Student: The target is a DUF2116 family Zn-ribbon domain-containing protein from a Bacteroidales bacterium.

Target sequence: METKRHCKRCGERFVGRSDKIFCCDSCRNDYHNYLRRERNKGMNRVNRILSRNREIIRSLLSRSIESIDTRELSMLAFDFGYFTSMDKRILGRTCYHIYEYCYYYSANGEVHFSLKE

Starting minibinder sequence: DDELDYYLGGADPEVRERVAQRVRELYRRNPEFRELMREAYLLLLAAEDDDDDEDEAEQRAYARRQLAVRLLSVLRKEGFSSSEIFLVLRLVFQ

Folding the sequences together gives this model.
């Protein structure tokens, strides 16, 4: 006597053991790939923002621009809410890191960039 | 130039006129600046023809950022202050 089951990915009927959830390996792989993408949605969004910030710093440094007014930086679509880490340096200044780059704020409303050593 | 004055609205009238004069002079004498302004204009026109694919929007945003960085670099070399540069960038990219 055959047991009729429905594939969890495509919905098609198939015949199989009680522990078989997918009609084929392709549907199983597609379903697990979908779940992985859904779990990673928030991380992928944050990674995109960090990548954009990193690209902006790289572009500025490649043109020997080591400091910029915060309003100018905002016009470049830099997102001040996203960085990879922060720490304090000598004199209590907070340094923000975006991977291999770091930046800090100065009293005159500028942001200063450098390549991390 | 009326639009330049409009977008510089809220700034000291003497500052706006000084910035406008410097921008016009730079445009006349600097081929790189002319090319950048033309590229920014073409990018603006391309954005109006909007068939928003997310990938196309990202490519336009990238191009806009690269143009803005190039423009910033030219303006700094020409001795514009940060306040003047901010006003010019605001005018061009809104």
């Amino acid at each position: 006597m055959e047991t009729k089951r429905h594939c969890k990915r495509c919905g098609e009927r198939f015949v199989g053991r009680s522990d078989k959830i997918f009609c084929c390996d392709s549907c199983r792989n597609d379903y697990h790939n979908y779940l992985r993408r859904e779990r990673n949605k928030g991380m992928n969004r944050v990674n995109r923002i960090l990548s954009r910030n990193r690209e902006i710093i790289r572009s500025l440094l490649s043109r020997s621009i080591e400091s910029i007014d915060t309003r100018e930086l905002s016009m470049l679509a830099f997102d001040f809410g996203y960085f990879t880490s922060m720490d304090k340096r000598i004199l209590g200044r907070t340094c923000y890191h975006i991977y291999e780059y770091c930046y800090y704020y100065s009293a005159n409303g500028e942001v200063h960039f450098s390549l991390k050593e | 130039d009326d639009e330049l004055d409009y977008y510089l609205g809220g700034a000291d009238p003497e500052v706006r006129e000084r910035v406008a004069q410097r921008v016009r002079e730079l445009y006349r004498r600097n081929p790189e600046f002319r090319e950048l302004m033309r590229e920014a204009y073409l990018l603006l026109l391309a954005a109006e023809d909007d068939d928003d694919d997310e990938d196309e929007a990202e490519q336009r945003a990238y191009a806009r950022r690269q143009l803005a960085v190039r423009l910033l670099s030219v303006l700094r070399k020409e001795g514009f202050s940060s306040s003047e540069i901010f006003l010019v960038l605001r005018l061009v990219f809104q």

Tutor: Every structure and every shift in binding described here is predicted rather than measured.

Student: In trial 1, do the binder changes E39R and I85S reduce binding to the target?

Tutor: No, they increase predicted binding, and this variant becomes the current lead. On binder helix 5, I85 rests against the target's E72, whereas serine hydrogen-bonds to it, plausibly a better match for a carboxylate. Binder S73 and F86 also gain contact with target R63 and E72, respectively. Position 39, on helix 3, has no lasting target contact either way, though its contribution cannot be separated out.

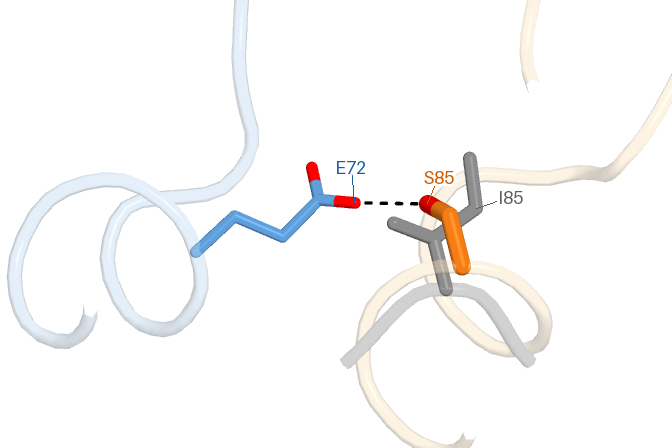
I85S beside target E72, with the old side chain gray, the new one orange and the target's residues blue. Here and below, any dashes link polar atoms that lie close in one sampled model; the discussion ignores those that don't recur across predictions.

Student: Is trial 2, with V69L, F86W and L89F, an upgrade or a downgrade?

Tutor: A predicted downgrade, so the current lead stays. On helix 4, leucine keeps V69's contacts with target S59, L60 and L76 and adds R63. On helix 5, W86 retains the same partners, and F89 presses on target E72 and M75, which L89 only grazes. However, binder Q66 loses its hydrogen bond to target S59, so the added bulk may disturb the fit.

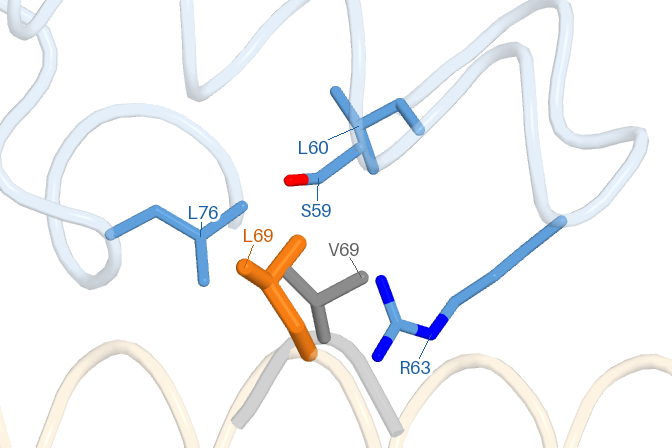
V69L with target S59, L60, R63 and L76.

Student: With E25R, L72N and S82V in trial 3, would the binder lose grip?

Tutor: Yes, its modelled grip loosens sharply, and no reliable bound arrangement emerges. In the current lead, L72 on helix 4 sits against target I65 and I68, a greasy patch that probably suits asparagine poorly. S82 on helix 5 only skims the target and E25 on helix 2 makes no stable contact, but neither change can be cleared of blame.

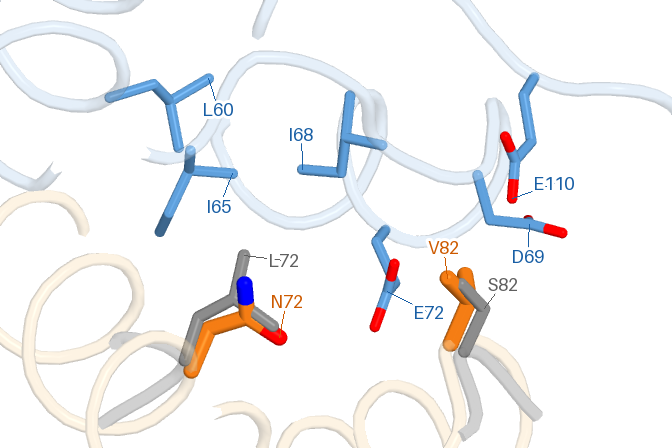
L72N and S82V overlaid on the earlier design's pose, near target I65, I68, D69, E72 and E110.

Student: Do V69I, S73R and L89E in trial 4 tend to improve or spoil binding?

Tutor: They spoil it badly in the prediction, leaving the binder's placement uncertain. The old contacts suggest charge repulsion: S73 on helix 4 touches target R63 and turns positive, while L89 lies near target E72 and turns negative. Isoleucine may also fit V69's site less well.

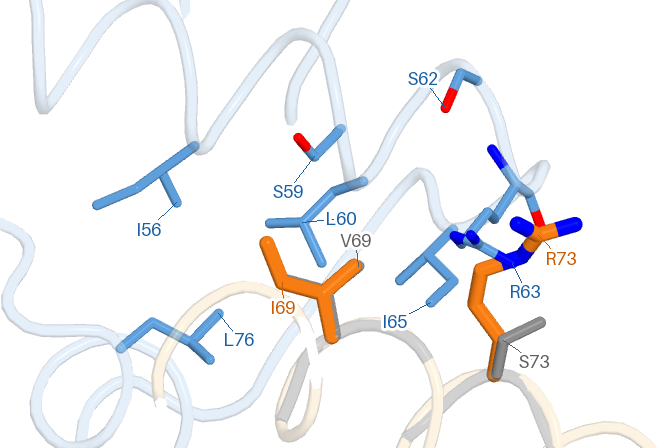
V69I and S73R overlaid on the earlier design's pose, near target S59, L60, R63 and L76.

Student: Does the trial 5 variant, R65E with V69T, enhance binding?

Tutor: No, it greatly reduces predicted binding, with no trustworthy pose. Although R65 on helix 4 is close to the target's positive R52, it also lies against target I56 and L76. Glutamate may cover those nonpolar residues poorly, and threonine brings a hydroxyl to where V69 meets target L60 and L76.

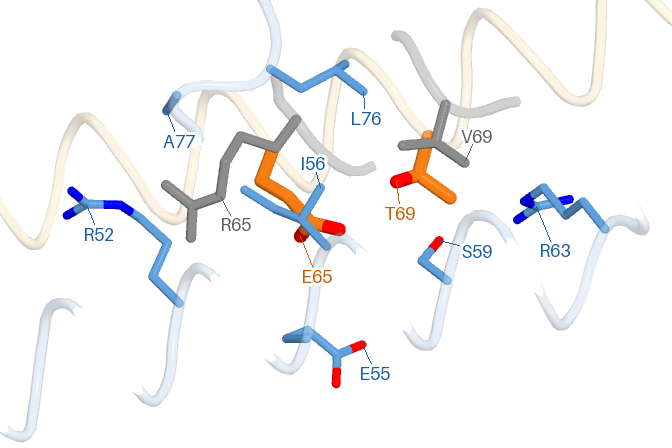
R65E and V69T with target R52, E55, I56, S59 and L76.

Student: In trial 6, do L89Y and R90V reduce binding?

Tutor: Yes, they are predicted to reduce it. Both helix 5 positions go from brushing target M75 to resting on it, and the tyrosine hydrogen-bonds to its backbone. But binder L72 comes away from target I65 and I68, and binder S85 loses its bond to target E72. Those losses seem to outweigh the gains.

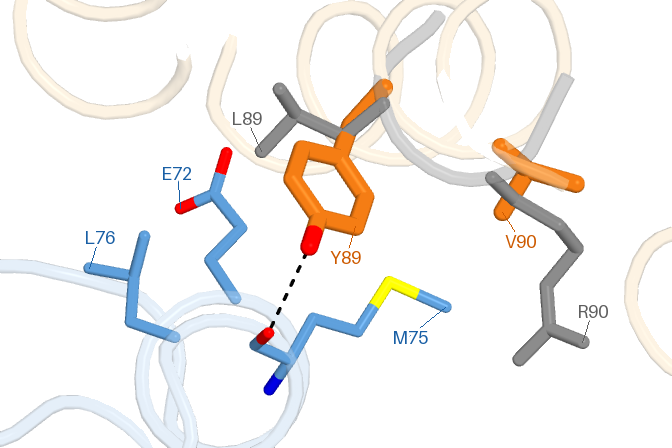
L89Y and R90V with target E72, M75 and L76.

Student: Are R64Q, V69A and S83E in trial 7 an upgrade or a downgrade?

Tutor: A large computed downgrade, with no dependable complex to inspect. In the current lead, R64 on helix 4 hydrogen-bonds to the backbone of target M75, and S83 on helix 5 just reaches target R71. Glutamine may forfeit that bond, and alanine probably underfills V69's place against target L60 and L76.

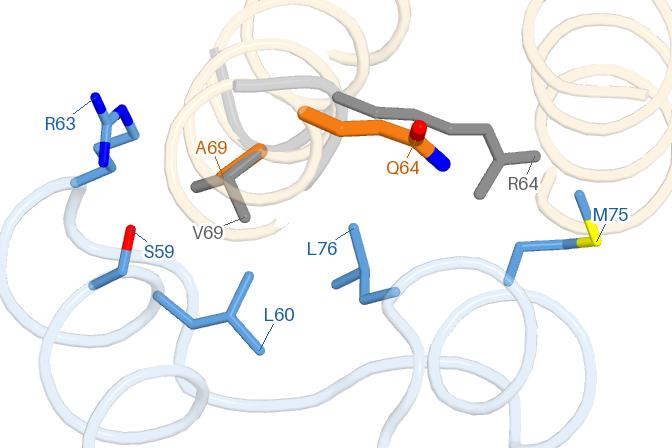
V69A and R64Q with target S59, L60, R63, M75 and L76.

Student: Would R65E, R70V and L89I in trial 8 loosen the binder's grip?

Tutor: Yes, its expected grip is far looser, and the new contacts cannot be placed. Replacing R70 on helix 4 removes a positive charge beside target R63, and L89 has only faint contact to lose. R65E also appears in trial 5, which makes it the main suspect, though it never comes alone.

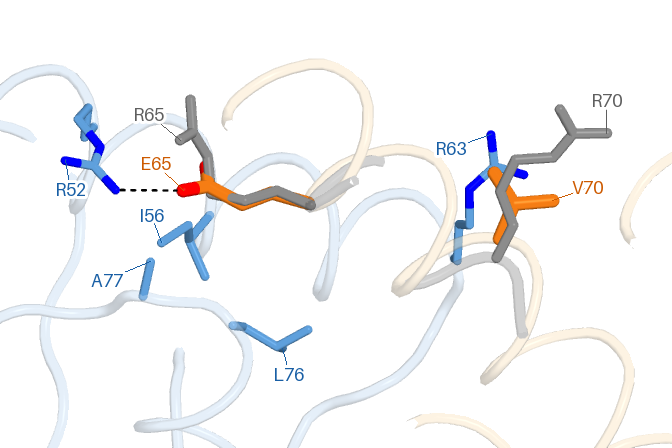
R65E and R70V with target R52, I56, R63 and L76.

Student: What about Y62I and V69A in trial 9: do they improve or spoil binding?

Tutor: They spoil predicted binding severely, and no convincing pose remains. Y62 on helix 4 loses the ring that lies against target E55, while position 69 again shrinks. Together with trial 7, this suggests that alanine is too small there.

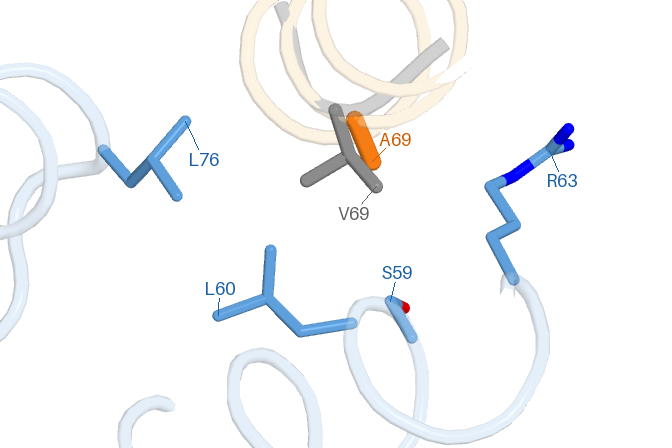
V69A overlaid on the earlier design's pose, near target S59, L60, R63 and L76.

Student: Do F86M and Q94M in trial 10 enhance binding?

Tutor: No, computed binding is about the same, so neither is kept. Methionine touches target R71, E72 and M75 just as F86 does, although the backbone hydrogen bond to E72 goes. Binder S82 takes over from S85 in bonding to that glutamate. Position 94, at the binder's tail, has no persistent contact before or after.

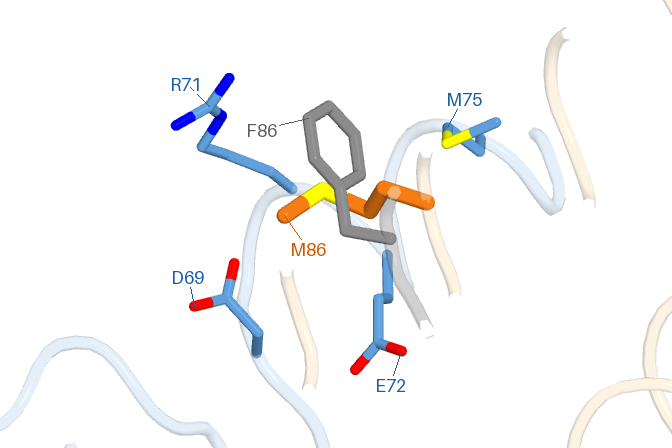
F86M with target D69, R71, E72 and M75.

Student: In trial 11, do Y62K, R65Y and L89R reduce binding?

Tutor: Yes, predicted binding drops steeply, with no credible docking. Lysine near target E55 and arginine near target E72 look attractive by charge, so charge pairing does not explain this. Losing Y62's ring, or putting a rigid ring where binder R65 meets target I56 and L76, may upset the packing.

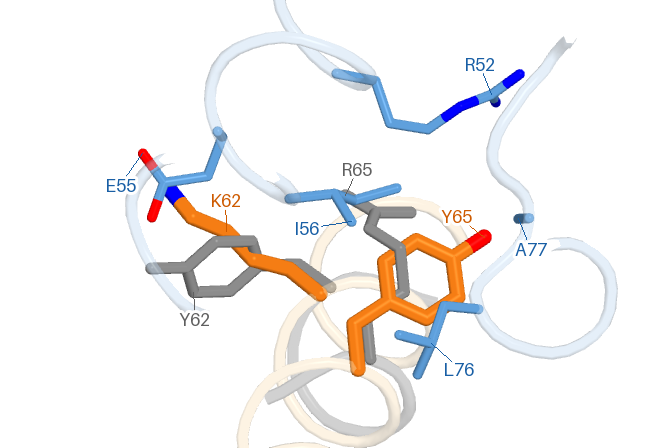
R65Y and Y62K with target R52, E55, I56 and L76.

Student: Is trial 12, R70D with F86Y, an upgrade or a downgrade?

Tutor: A predicted upgrade, and it becomes the current lead. Where R70 sets a positive charge beside target R63, aspartate forms a salt bridge. Binder Q66 and V69 also gain contacts with R63. Y86 still rests on target R71, E72 and M75, though its backbone and binder S85 no longer hydrogen-bond to E72. The charge reversal is the likelier cause, but it is not isolated.

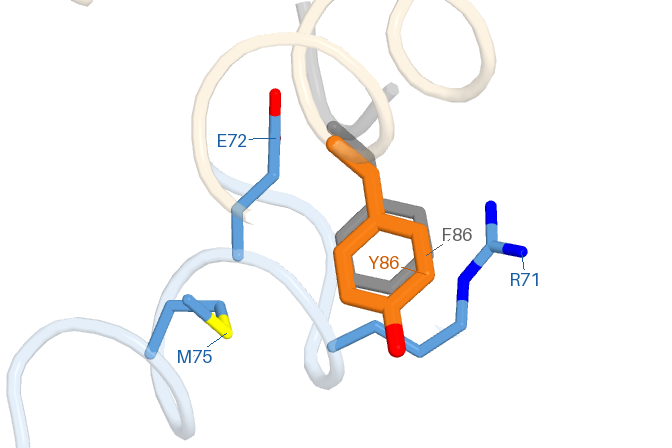
F86Y with target R71, E72 and M75.

Student: Would the trial 13 variant, with L72V and R90Y, lose grip?

Tutor: No, its modelled grip stays about the same, and the current lead stands. The shorter valine keeps target I65 but loses I68, and Y90 has less contact with target M75 than R90 does. Binder R76 also loses a salt bridge to target E72. The contacts do not explain why these losses cost so little.

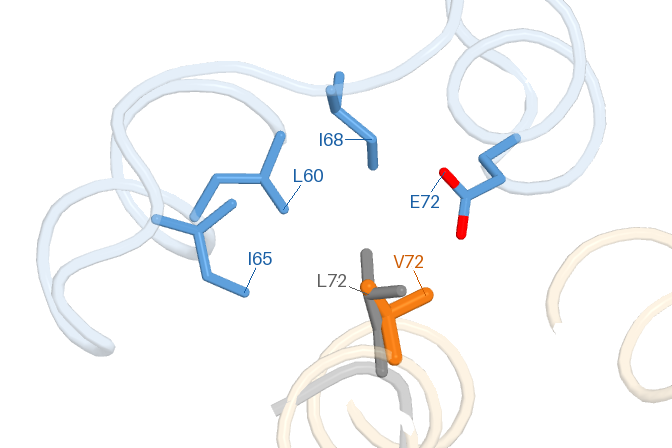
L72V with target L60, I65, I68 and E72.

Student: Do A68H and L72F in trial 14 tend to improve or spoil binding?

Tutor: They tend to spoil it, as modelled. A68 on helix 4 hardly reaches target L76, while histidine contacts both M75 and L76. F72 adds target E72 to leucine's partners. Yet binder R76 loses its salt bridge to target E72, and binder S83 its hydrogen bond to target R71, perhaps because the rings crowd the interface.

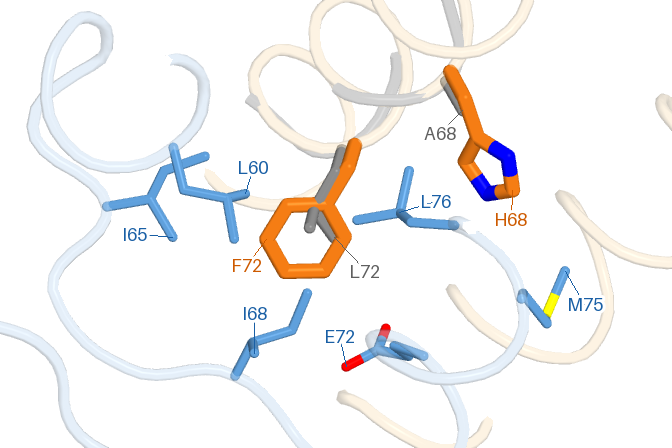
L72F and A68H with target I65, I68, E72, M75 and L76.

Student: Do Y7F, R65M and R90K in trial 15 enhance binding?

Tutor: Yes, they enhance predicted binding, and all three pass into the current lead. Methionine gives up R65's salt bridge to target E55 and its contacts with R52 and L76, lying instead against E55 and I56. Binder E58 now pairs with target R52, and binder Y62 hydrogen-bonds to E55, so a flexible, neutral side chain may let its neighbours engage. F7 on helix 1, like Y7, makes no firm contact, and K90 eases away from target M75. The credit belongs to the set.

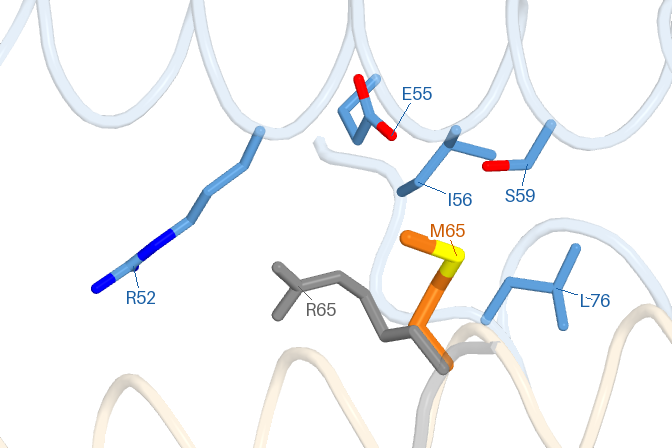
R65M with target R52, E55, I56, S59 and L76.

Student: In trial 16, do S73I and L89M reduce binding?

Tutor: Yes, computed binding falls. Isoleucine sits more fully on target R63 and I65 than serine does, and M89 keeps leucine's partners. Despite some gains elsewhere, binder V69 loses target L60, binder L72 loses target I65, and binder Q66 loses its bond to R63. The larger residue at 73 may displace its neighbours.

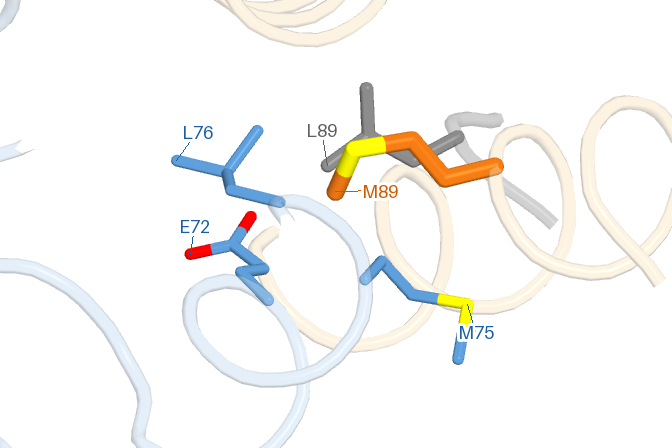
L89M with target E72, M75 and L76.

Student: Are Y62F, A68E and L89F in trial 17 an upgrade or a downgrade?

Tutor: A downgrade in the prediction, so they are dropped. F62 still touches target E55 but lacks the hydroxyl that bonds to it. E68 brings a charge against the target's nonpolar L76, and either effect could be costly. F89 meets target E72 and M75 as leucine does.

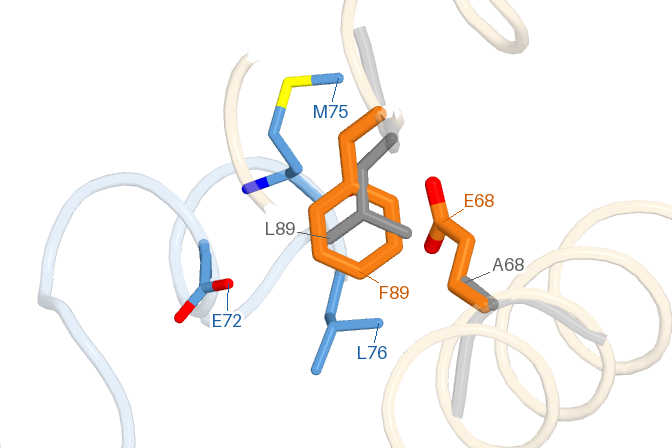
L89F and A68E with target E72, M75 and L76.

Student: Which design comes out best overall?

Tutor: The one from trial 15, which carries Y7F, E39R, R65M, R70D, I85S, F86Y and R90K. It is predicted to bind far better than the start, and its interface is modelled with confidence.

Final sequence: DDELDYFLGGADPEVRERVAQRVRELYRRNPEFRELMRRAYLLLLAAEDDDDDEDEAEQRAYARMQLAVDLLSVLRKEGFSSSESYLVLKLVFQ

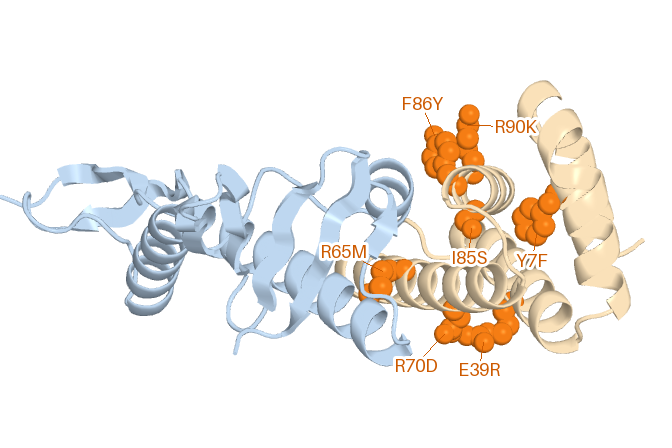
The whole final complex, with the target pale blue, the binder pale orange and side chains that differ from the start as orange spheres.

Student: What does this target want from a binder?

Tutor: The predictions favor a modestly sized nonpolar centre on binder helix 4: M65 against target I56, V69 against L60 and L76, and L72 against I65 and I68, with valine apparently tolerated at 72. Around it they favor matched polar partners. Binder E58, D70 and R76 form salt bridges with target R52, R63 and E72, respectively, while binder Y62 hydrogen-bonds to target E55, and binder Q66 to target S59 and R63. On helix 5, Y86 and L89 cover the target's E72 and M75, and phenylalanine or methionine also seems acceptable at 86.

They disfavor polar residues at binder positions 69 and 72, glutamate or tyrosine at 65, and extra bulk at 68 or 73, and positive charge beside target R63 looks best avoided. Every variant that replaces V69 or L89 fares worse, although always alongside other changes, so these preferences remain inferences. Above all, the predictions favor preserving the existing fit over adding contacts at its expense.